A lone phenylalanine, the only aromatic residue of the site, lies on a strand of this target, among leucines and a rim of charged and polar side chains. The target is a DUF4019 domain-containing protein from Pseudomonadota, and the binder is a helical minibinder of 82 residues.

Target sequence: MREIAALLLLLASTAASAQAYDGIPDRFFAFVARGQTEEAIDYLYSTNPWVDPKGDAVKNLKGELAKLNGLVGKYLFHELVVDQKAGARYAHLIYVVGYERQPLRFELKVYRPGEKWRLHGVSFDARLTEDVDKLANGRIAK

Starting binder: SEIIDIFEEVAKRVGFDEDFIEFLKKKFKKQLKKRSKEEIRKAREFLEKLLEAVKESSGGSRLYYSLLKSFAEQFGMINYNQ

A model of the two together, with the target as the first chain:
């Protein structure tokens, strides 16, 4: 009886893959992986009606993302390394995004005020060493 | 242009502190004596591309600042211990 219940709980975890914040990160990185960097940023901001898609901030992000292939080589992979939730409706997602020359840190902030998730913020930089140092030191410092 | 001059121009444009730039230039000179011709060629290519990207930007780029800092770390210009 108890072993069957435990097995059924394990099997019940075969739910659909649609739970990753309405597919926002997966679709964004699909554009990035194809070299469609302008479309990647346009997609993110299409989820948030409160942000001007023609504003200077969006334009700057497009320019920066477009320059990455020349600066650090081609995209190779991405991996989620932090999913920091604040309740059920807000999260900070930090990715290691592998490029030929070096990895980068991408952060997606996502918010669900009603039924759908939307982009709250996006940033990318080369500060992975700082983040990894904090985690390693936190484990040592106890 | 000398590779160190390229580094300095990028550093100024991305907003490194002037005293920090002078410290890094001294470390860069020391590292250049240790590095192979191929390593120096790749470093110059990166710095030239970064300078071009920074010149095309409106300034205040967190990305370009962090890329230059990452370059300095990888090229031995910044010690890991703070």
């Amino acid at each position: 009886m108890r072993e069957i219940a435990a097995l059924l709980l394990l099997l019940a975890s075969t739910a659909a893959s649609a739970q990753a914040y309405d597919g926002i990160p997966d679709r964004f990185f699909a554009f990035v992986a194809r070299g469609q960097t302008e479309e990647a940023i346009d997609y993110l901001y299409s989820t948030n009606p409160w942000v001007d898609p023609k504003g200077d901030a969006v334009k700057n992000l497009k320019g920066e993302l477009a320059k990455l292939n020349g600066l650090v080589g081609k995209y190779l992979f991405h991996e989620l390394v932090v999913d920091q939730k604040a309740g059920a409706r807000y999260a900070h997602l930090i990715y290691v995004v592998g490029y030929e020359r070096q990895p980068l840190r991408f952060e997606l902030k996502v918010y669900r005020p009603g039924e759908k998730w939307r982009l709250h913020g996006v940033s990318f930089d080369a500060r992975l060493t700082e983040d990894v140092d904090k985690l390693a030191n936190g484990r040592i410092a106890k | 242009s000398e590779i160190i001059d390229i580094f300095e121009e990028v550093a100024k444009r991305v907003g490194f502190d002037e005293d920090f730039i002078e410290f890094l230039k001294k470390k860069f000179k020391k590292q250049l004596k240790k590095r192979s011709k191929e390593e120096i060629r790749k470093a110059r290519e990166f710095l030239e591309k970064l300078l071009e990207a920074v010149k095309e930007s409106s300034g205040g780029s967190r990305l370009y600042y962090s890329l230059l800092k990452s370059f300095a770390e990888q090229f031995g210009m910044i010690n890991y211990n703070q």

Every structure and effect described here is computed, so each verdict reflects a prediction and not an experiment.

That phenylalanine is target F124. At the start, L63 in binder helix 4 rests against it and against target E64, L68 and D125. Binder helix 3 lies along target K67 and L71, and the loop between the two helices passes target N60. Each variant is made from the running best, initially the starting binder, and compared with it.

The first variant pairs K26R with S58K and ranks about level. Binder position 26, in helix 2, has no lasting contact with the target either way. In the loop, S58 has a hydrogen bond to target N60, which the lysine only grazes, while binder K49 gains one to the backbone of target G70. Neither replacement is kept.

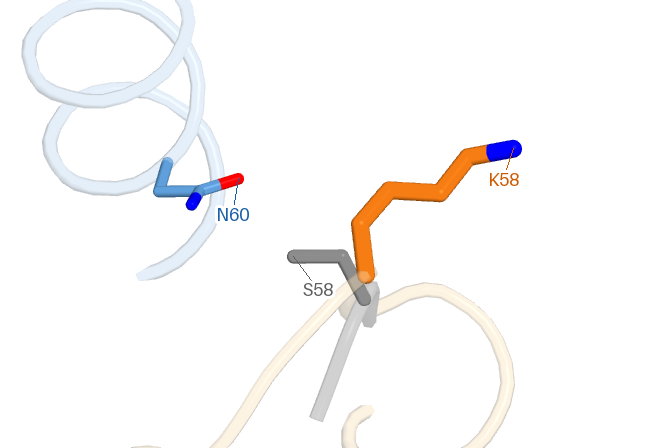
S58K beside target N60, with the old side chain in gray, the new one in orange and target residues in blue. Here and below, any dashes link polar atoms that lie close in one sampled model; the discussion ignores those that don't recur across predictions.

F46H with Q74V is predicted to diminish binding sharply, leaving no reliable bound arrangement. F46 in binder helix 3 normally leans on target L71 and R101, and Q74 in helix 4 forms a hydrogen bond with target Q102. Histidine is more polar than phenylalanine and valine cannot make that bond, so either could be responsible.

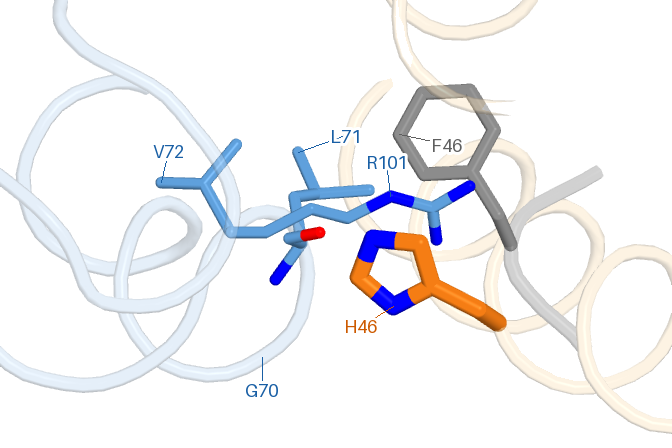
F46H, overlaid on the earlier design's pose, near target G70, L71, V72 and R101.

Combining E56V and L63S is expected to reduce affinity greatly, and the binder's placement becomes uncertain. Valine cannot keep the salt bridge from binder E56 in helix 3 to target K67. Serine, small and polar, is probably a poor substitute for leucine against target L68 and F124.

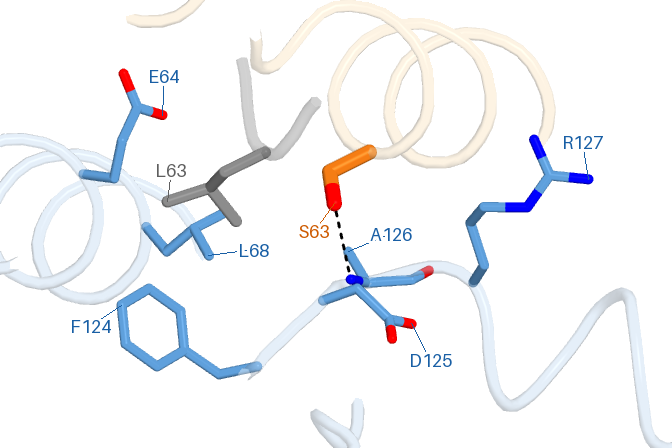
L63S among target E64, L68, F124, D125, A126 and R127.

The variant K49N, R62H, L67G ranks far lower, again without a dependable complex. Binder K49 only brushes the target, but in helix 4, R62 pairs with target D125 and L67 touches target A126. A mostly neutral histidine would weaken the charge pair, and glycine both removes a side chain and tends to loosen a helix.

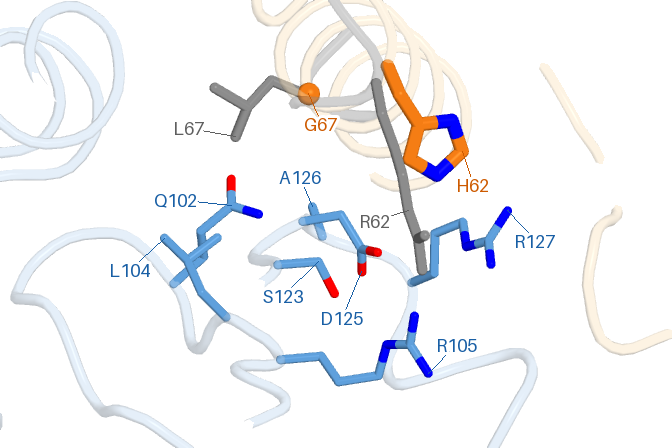
R62H and L67G, overlaid on the earlier design's pose, near target Q102, D125 and A126.

S61R together with S70Q is expected to reduce affinity. Binder S61, in the loop just before helix 4, has a hydrogen bond to target E64, and arginine fails to replace it despite its complementary charge. In helix 4, Q70 keeps the serine's bond to target Q102 and also reaches T129 and A126. Binder S57 takes over from S58 at target N60, and binder Q74 lets go of target Q102.

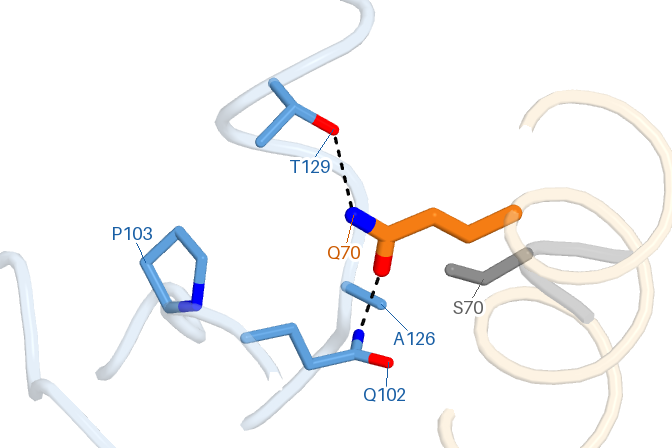
S70Q with target Q102, P103, A126 and T129.

With L50W, L63V and S66H, predicted binding diminishes steeply and no clear docking emerges. Binder L50 in helix 3 sits against target L71, L63 meets target F124, and S66 in helix 4 bonds to the backbone of target A126. Two side chains grow and one shrinks, plausibly spoiling a close fit.

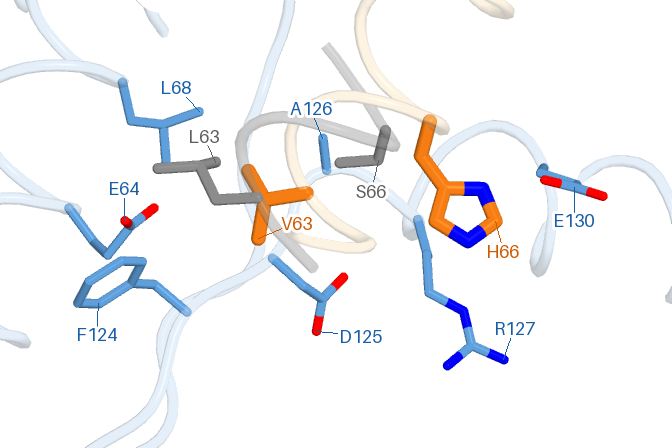
L63V and S66H near target L68, F124, D125 and A126.

Two loop replacements, S57H and S58K, are predicted to boost binding greatly. Binder S57 has no persistent contact, whereas histidine forms a hydrogen bond with target N60 and lays its ring against N60 and E64. K58 bonds to N60 through the backbone. Since S58K made little difference alongside K26R, histidine is the likelier contributor, although the two may cooperate. Both are carried forward in the new running best.

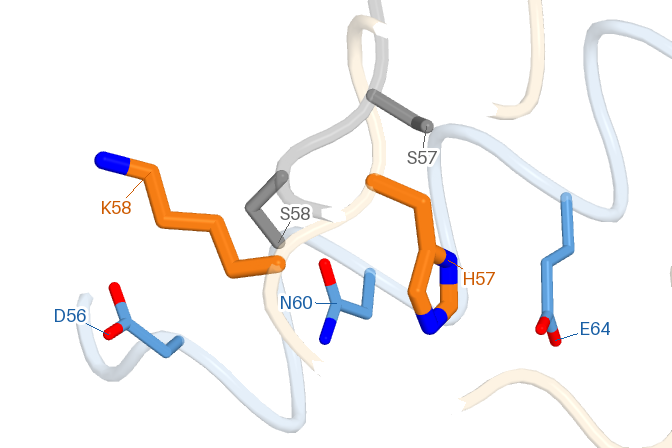
S57H and S58K beside target D56, N60 and E64.

A variant carrying K30I and S70Q ranks much lower. Binder position 30, in helix 2, stays clear of the target. Q70 retains the bond to target Q102 and adds one to the backbone of A126, while binder R62 gains a salt bridge to target E107. These contacts do not explain the drop.

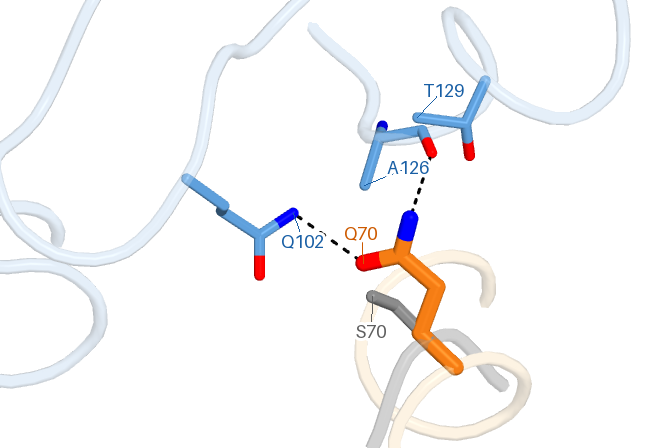
S70Q near target Q102, A126 and T129.

L50Y plus K58R is predicted to diminish binding. Binder Y50 still touches target L71, and R58 preserves the backbone bond to target N60. Nearby, binder Y64 loses its contact with L71, so the larger ring at 50 may disturb the packing. New contacts from binder R62, L63 and L67 to target E107, F124 and V72, respectively, evidently do not compensate.

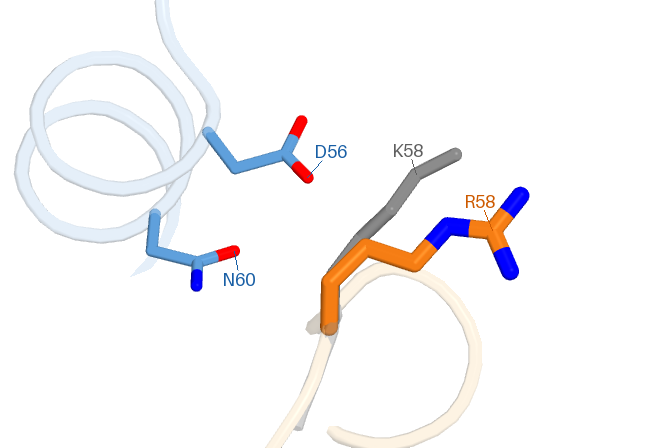
K58R next to target D56 and N60.

Introducing H57N, K58H and L67W is expected to reduce affinity severely, and the binder finds no convincing position. Asparagine lacks the ring that binder H57 lays against target N60 and E64, and position 58, bonded to N60 through the backbone, changes too. Tryptophan may be too bulky for the space binder L67 occupies beside target A126.

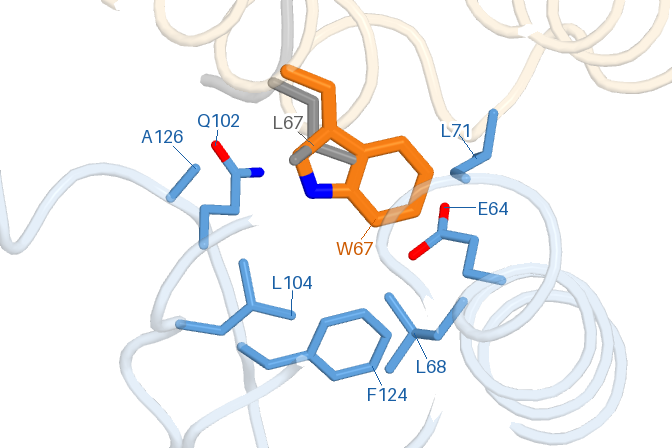
L67W surrounded by target E64, L68, L71, Q102, L104, F124 and A126.

K12R, R62K and K69R preserve every charge and leave predicted affinity essentially unchanged. Binder position 12, in helix 1, is outside the interface. Binder R62 bonds to target S123 and D125 but lies near the positive R105 and R127; lysine gives up those bonds and remains close to R127. In helix 4, R69 loses the salt bridge that binder K69 makes with target E130. These polar contacts seem dispensable here, or their loss is offset, and the running best stands.

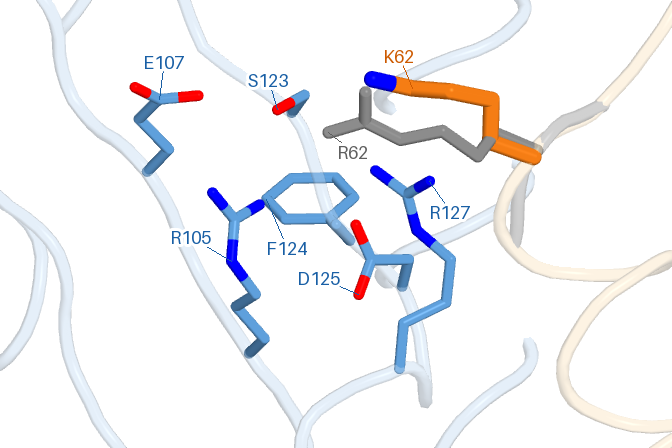
R62K with target R105, E107, S123, F124, D125 and R127.

The helix 3 pair A53D and E56Y ranks far lower. Binder A53 lies against target K67, and aspartate keeps that contact while adding a salt bridge. Tyrosine, however, abandons the bridge from binder E56 and finds no other partner. Position 53 may be a poor substitute for 56 as a source of negative charge, perhaps because a carboxylate there sheds too much water.

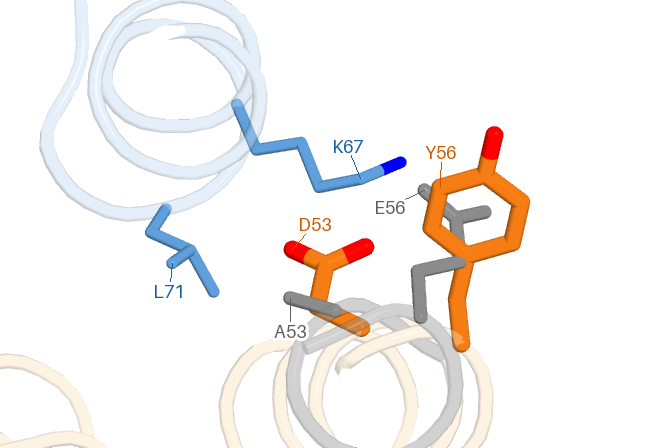
A53D and E56Y by target K67 and L71.

F46L, L63R and N81Q are predicted to diminish binding heavily, with no trustworthy complex formed. Binder N81, in the tail, has no regular target partner, and leucine at 46 offers target L71 less surface than phenylalanine. Arginine at 63 would bring a charge to the nonpolar target L68 and F124, a plausible cause that is not tested alone.

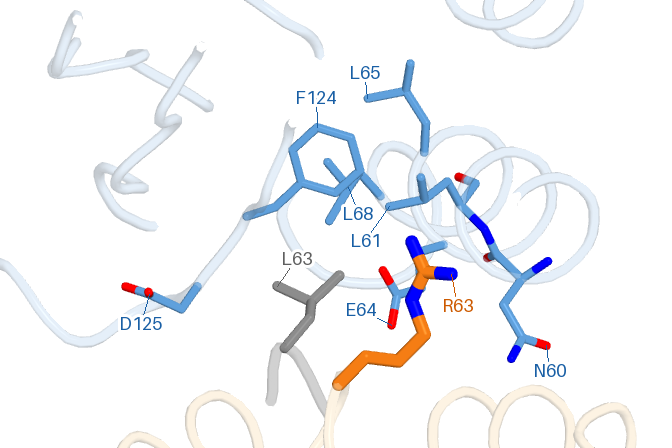
L63R, overlaid on the earlier design's pose, near target E64, L68, F124 and D125.

For K58T, S66Y and S70Q, a large reduction in affinity is expected. Binder T58 keeps the backbone bond to target N60, and Q70 bonds to target Q102, A126 and T129. Y66 reaches target R127 but forfeits the serine's bond to the A126 backbone. A large ring may sit badly here, and added contacts clearly do not guarantee a higher rank.

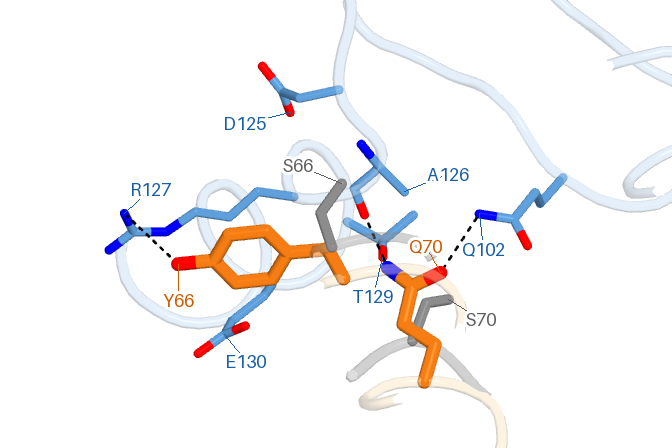
S66Y and S70Q near target Q102, A126, R127 and T129.

The variant with F46W, L63M and S66N ranks much lower, its binding mode unresolved. Each replacement keeps the general chemistry of the original: aromatic against target L71, nonpolar against F124 and polar against A126. Shape therefore probably matters at one or more of these binder positions.

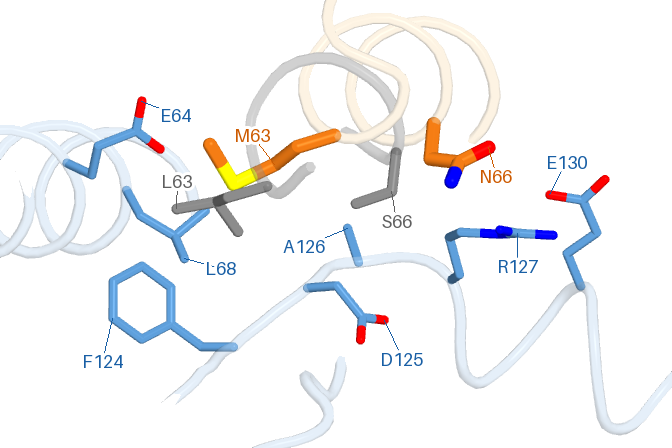
L63M and S66N near target L68, F124, D125 and A126.

I4V with S70Q has little effect on predicted binding. Binder position 4, in helix 1, does not engage the target, and Q70 bonds to target Q102 just as serine does. Binder K49 picks up a bond to the backbone of target G70. Glutamine thus appears tolerable at binder position 70, so the earlier losses may stem from its companions. Neither replacement is adopted.

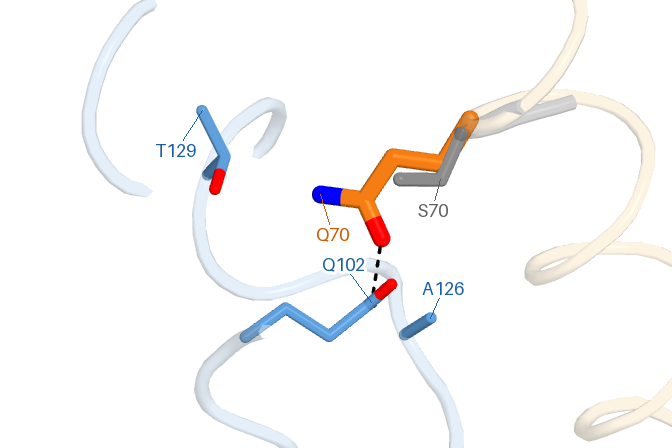
S70Q alongside target Q102, A126 and T129.

Pairing E56R with Y64F is expected to reduce affinity substantially. Arginine puts a like charge where binder E56 paired with target K67, and now scarcely reaches it. In helix 4, F64 keeps the tyrosine's contacts with target E64 and L71 and adds K67. Binder A53 and Q74 gain contacts, but K58 loses its bond to target N60. The charge reversal is a reasonable suspect, though the missing hydroxyl could also matter.

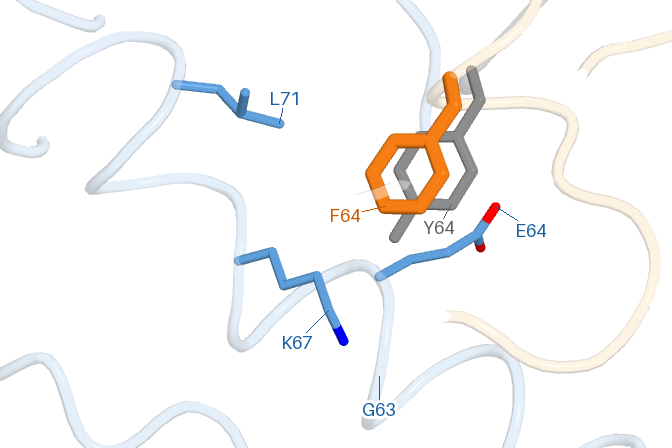
Y64F against target G63, E64, K67 and L71.

R62K, S70Q and E73I, all in helix 4, are expected to enhance affinity. Binder K62 keeps the salt bridge to target D125, drops the bond to S123 and no longer lies close to R105 and R127, which may ease repulsion. Q70 bonds to target T129 in place of Q102, and binder Y80 regains its starting bond to target D133. I73, like the glutamate before it, makes no consistent contact. R62K and S70Q have each appeared in neutral variants and E73I is never isolated, so the credit belongs to the set, which becomes the running best.

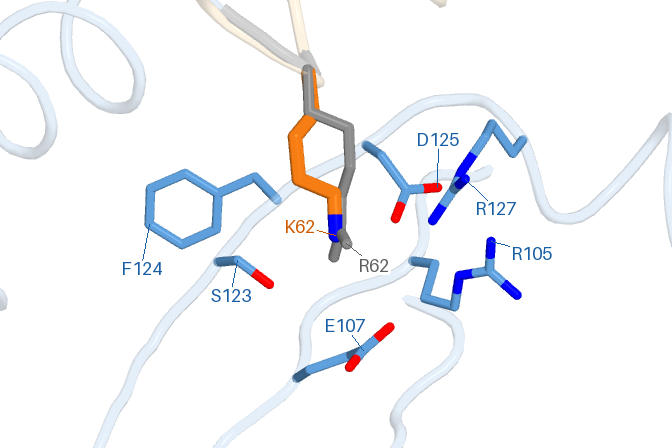
R62K beside target R105, E107, S123, F124, D125 and R127.

K49N with I78M ranks neither higher nor lower to any real degree. In helix 3, binder N49 trades the lysine's packing against target G70 for a bond to its backbone, and position 78 in the tail stays off the target. Binder L67 gains contact with target L71, while Y80 loses its bond to target D133. These replacements are not retained.

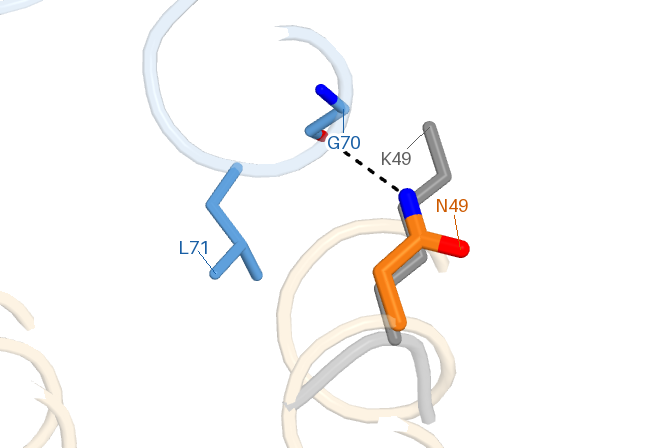
K49N next to target G70 and L71.

The overall best design carries S57H, S58K, R62K, S70Q and E73I. It ranks far higher than the start, and its interface is predicted with confidence.

Final binder: SEIIDIFEEVAKRVGFDEDFIEFLKKKFKKQLKKRSKEEIRKAREFLEKLLEAVKEHKGGSKLYYSLLKQFAIQFGMINYNQ

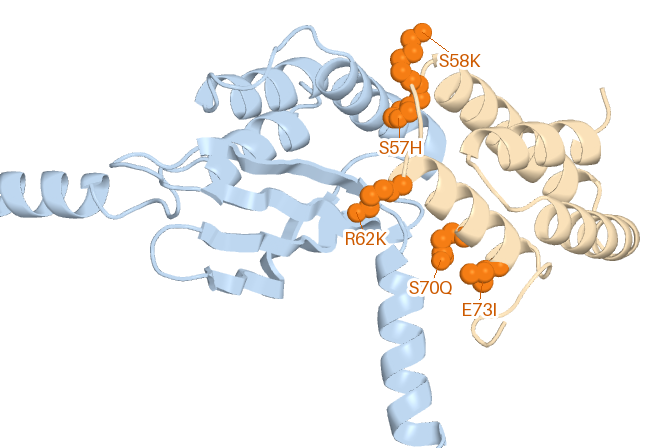
The whole final complex, with the target in pale blue, the binder in pale orange and side chains that differ from the start as orange spheres.

The predictions favor a binder that covers the target's nonpolar center with closely fitting side chains: leucine at 63 against target L68 and F124, leucine at 67 beside target A126, and F46, L50 and Y64 around target L71. Every variant altering one of these ranks lower, although always with other replacements present.

Around that center, the predictions favor histidine at binder 57 against target N60 and E64, supported by a backbone bond from 58, and a glutamate at 56 facing target K67. Small residues appear to suit three binder positions: alanine at 53, serine at 61 for target E64, and serine at 66 for the A126 backbone. At binder 62, a positive side chain can pair with target D125, preferably clear of R105 and R127, and lysine there with Q70 and I73 is the favored combination. Binder positions 49 and 69 look more forgiving.

The changes to avoid, on these predictions, are charge or a different shape at binder 63, extra bulk at 50, 66 or 67, glycine at 67, and loss of the negative charge at 56. Extra hydrogen bonds are worth pursuing only when the modelled fit of the center survives them.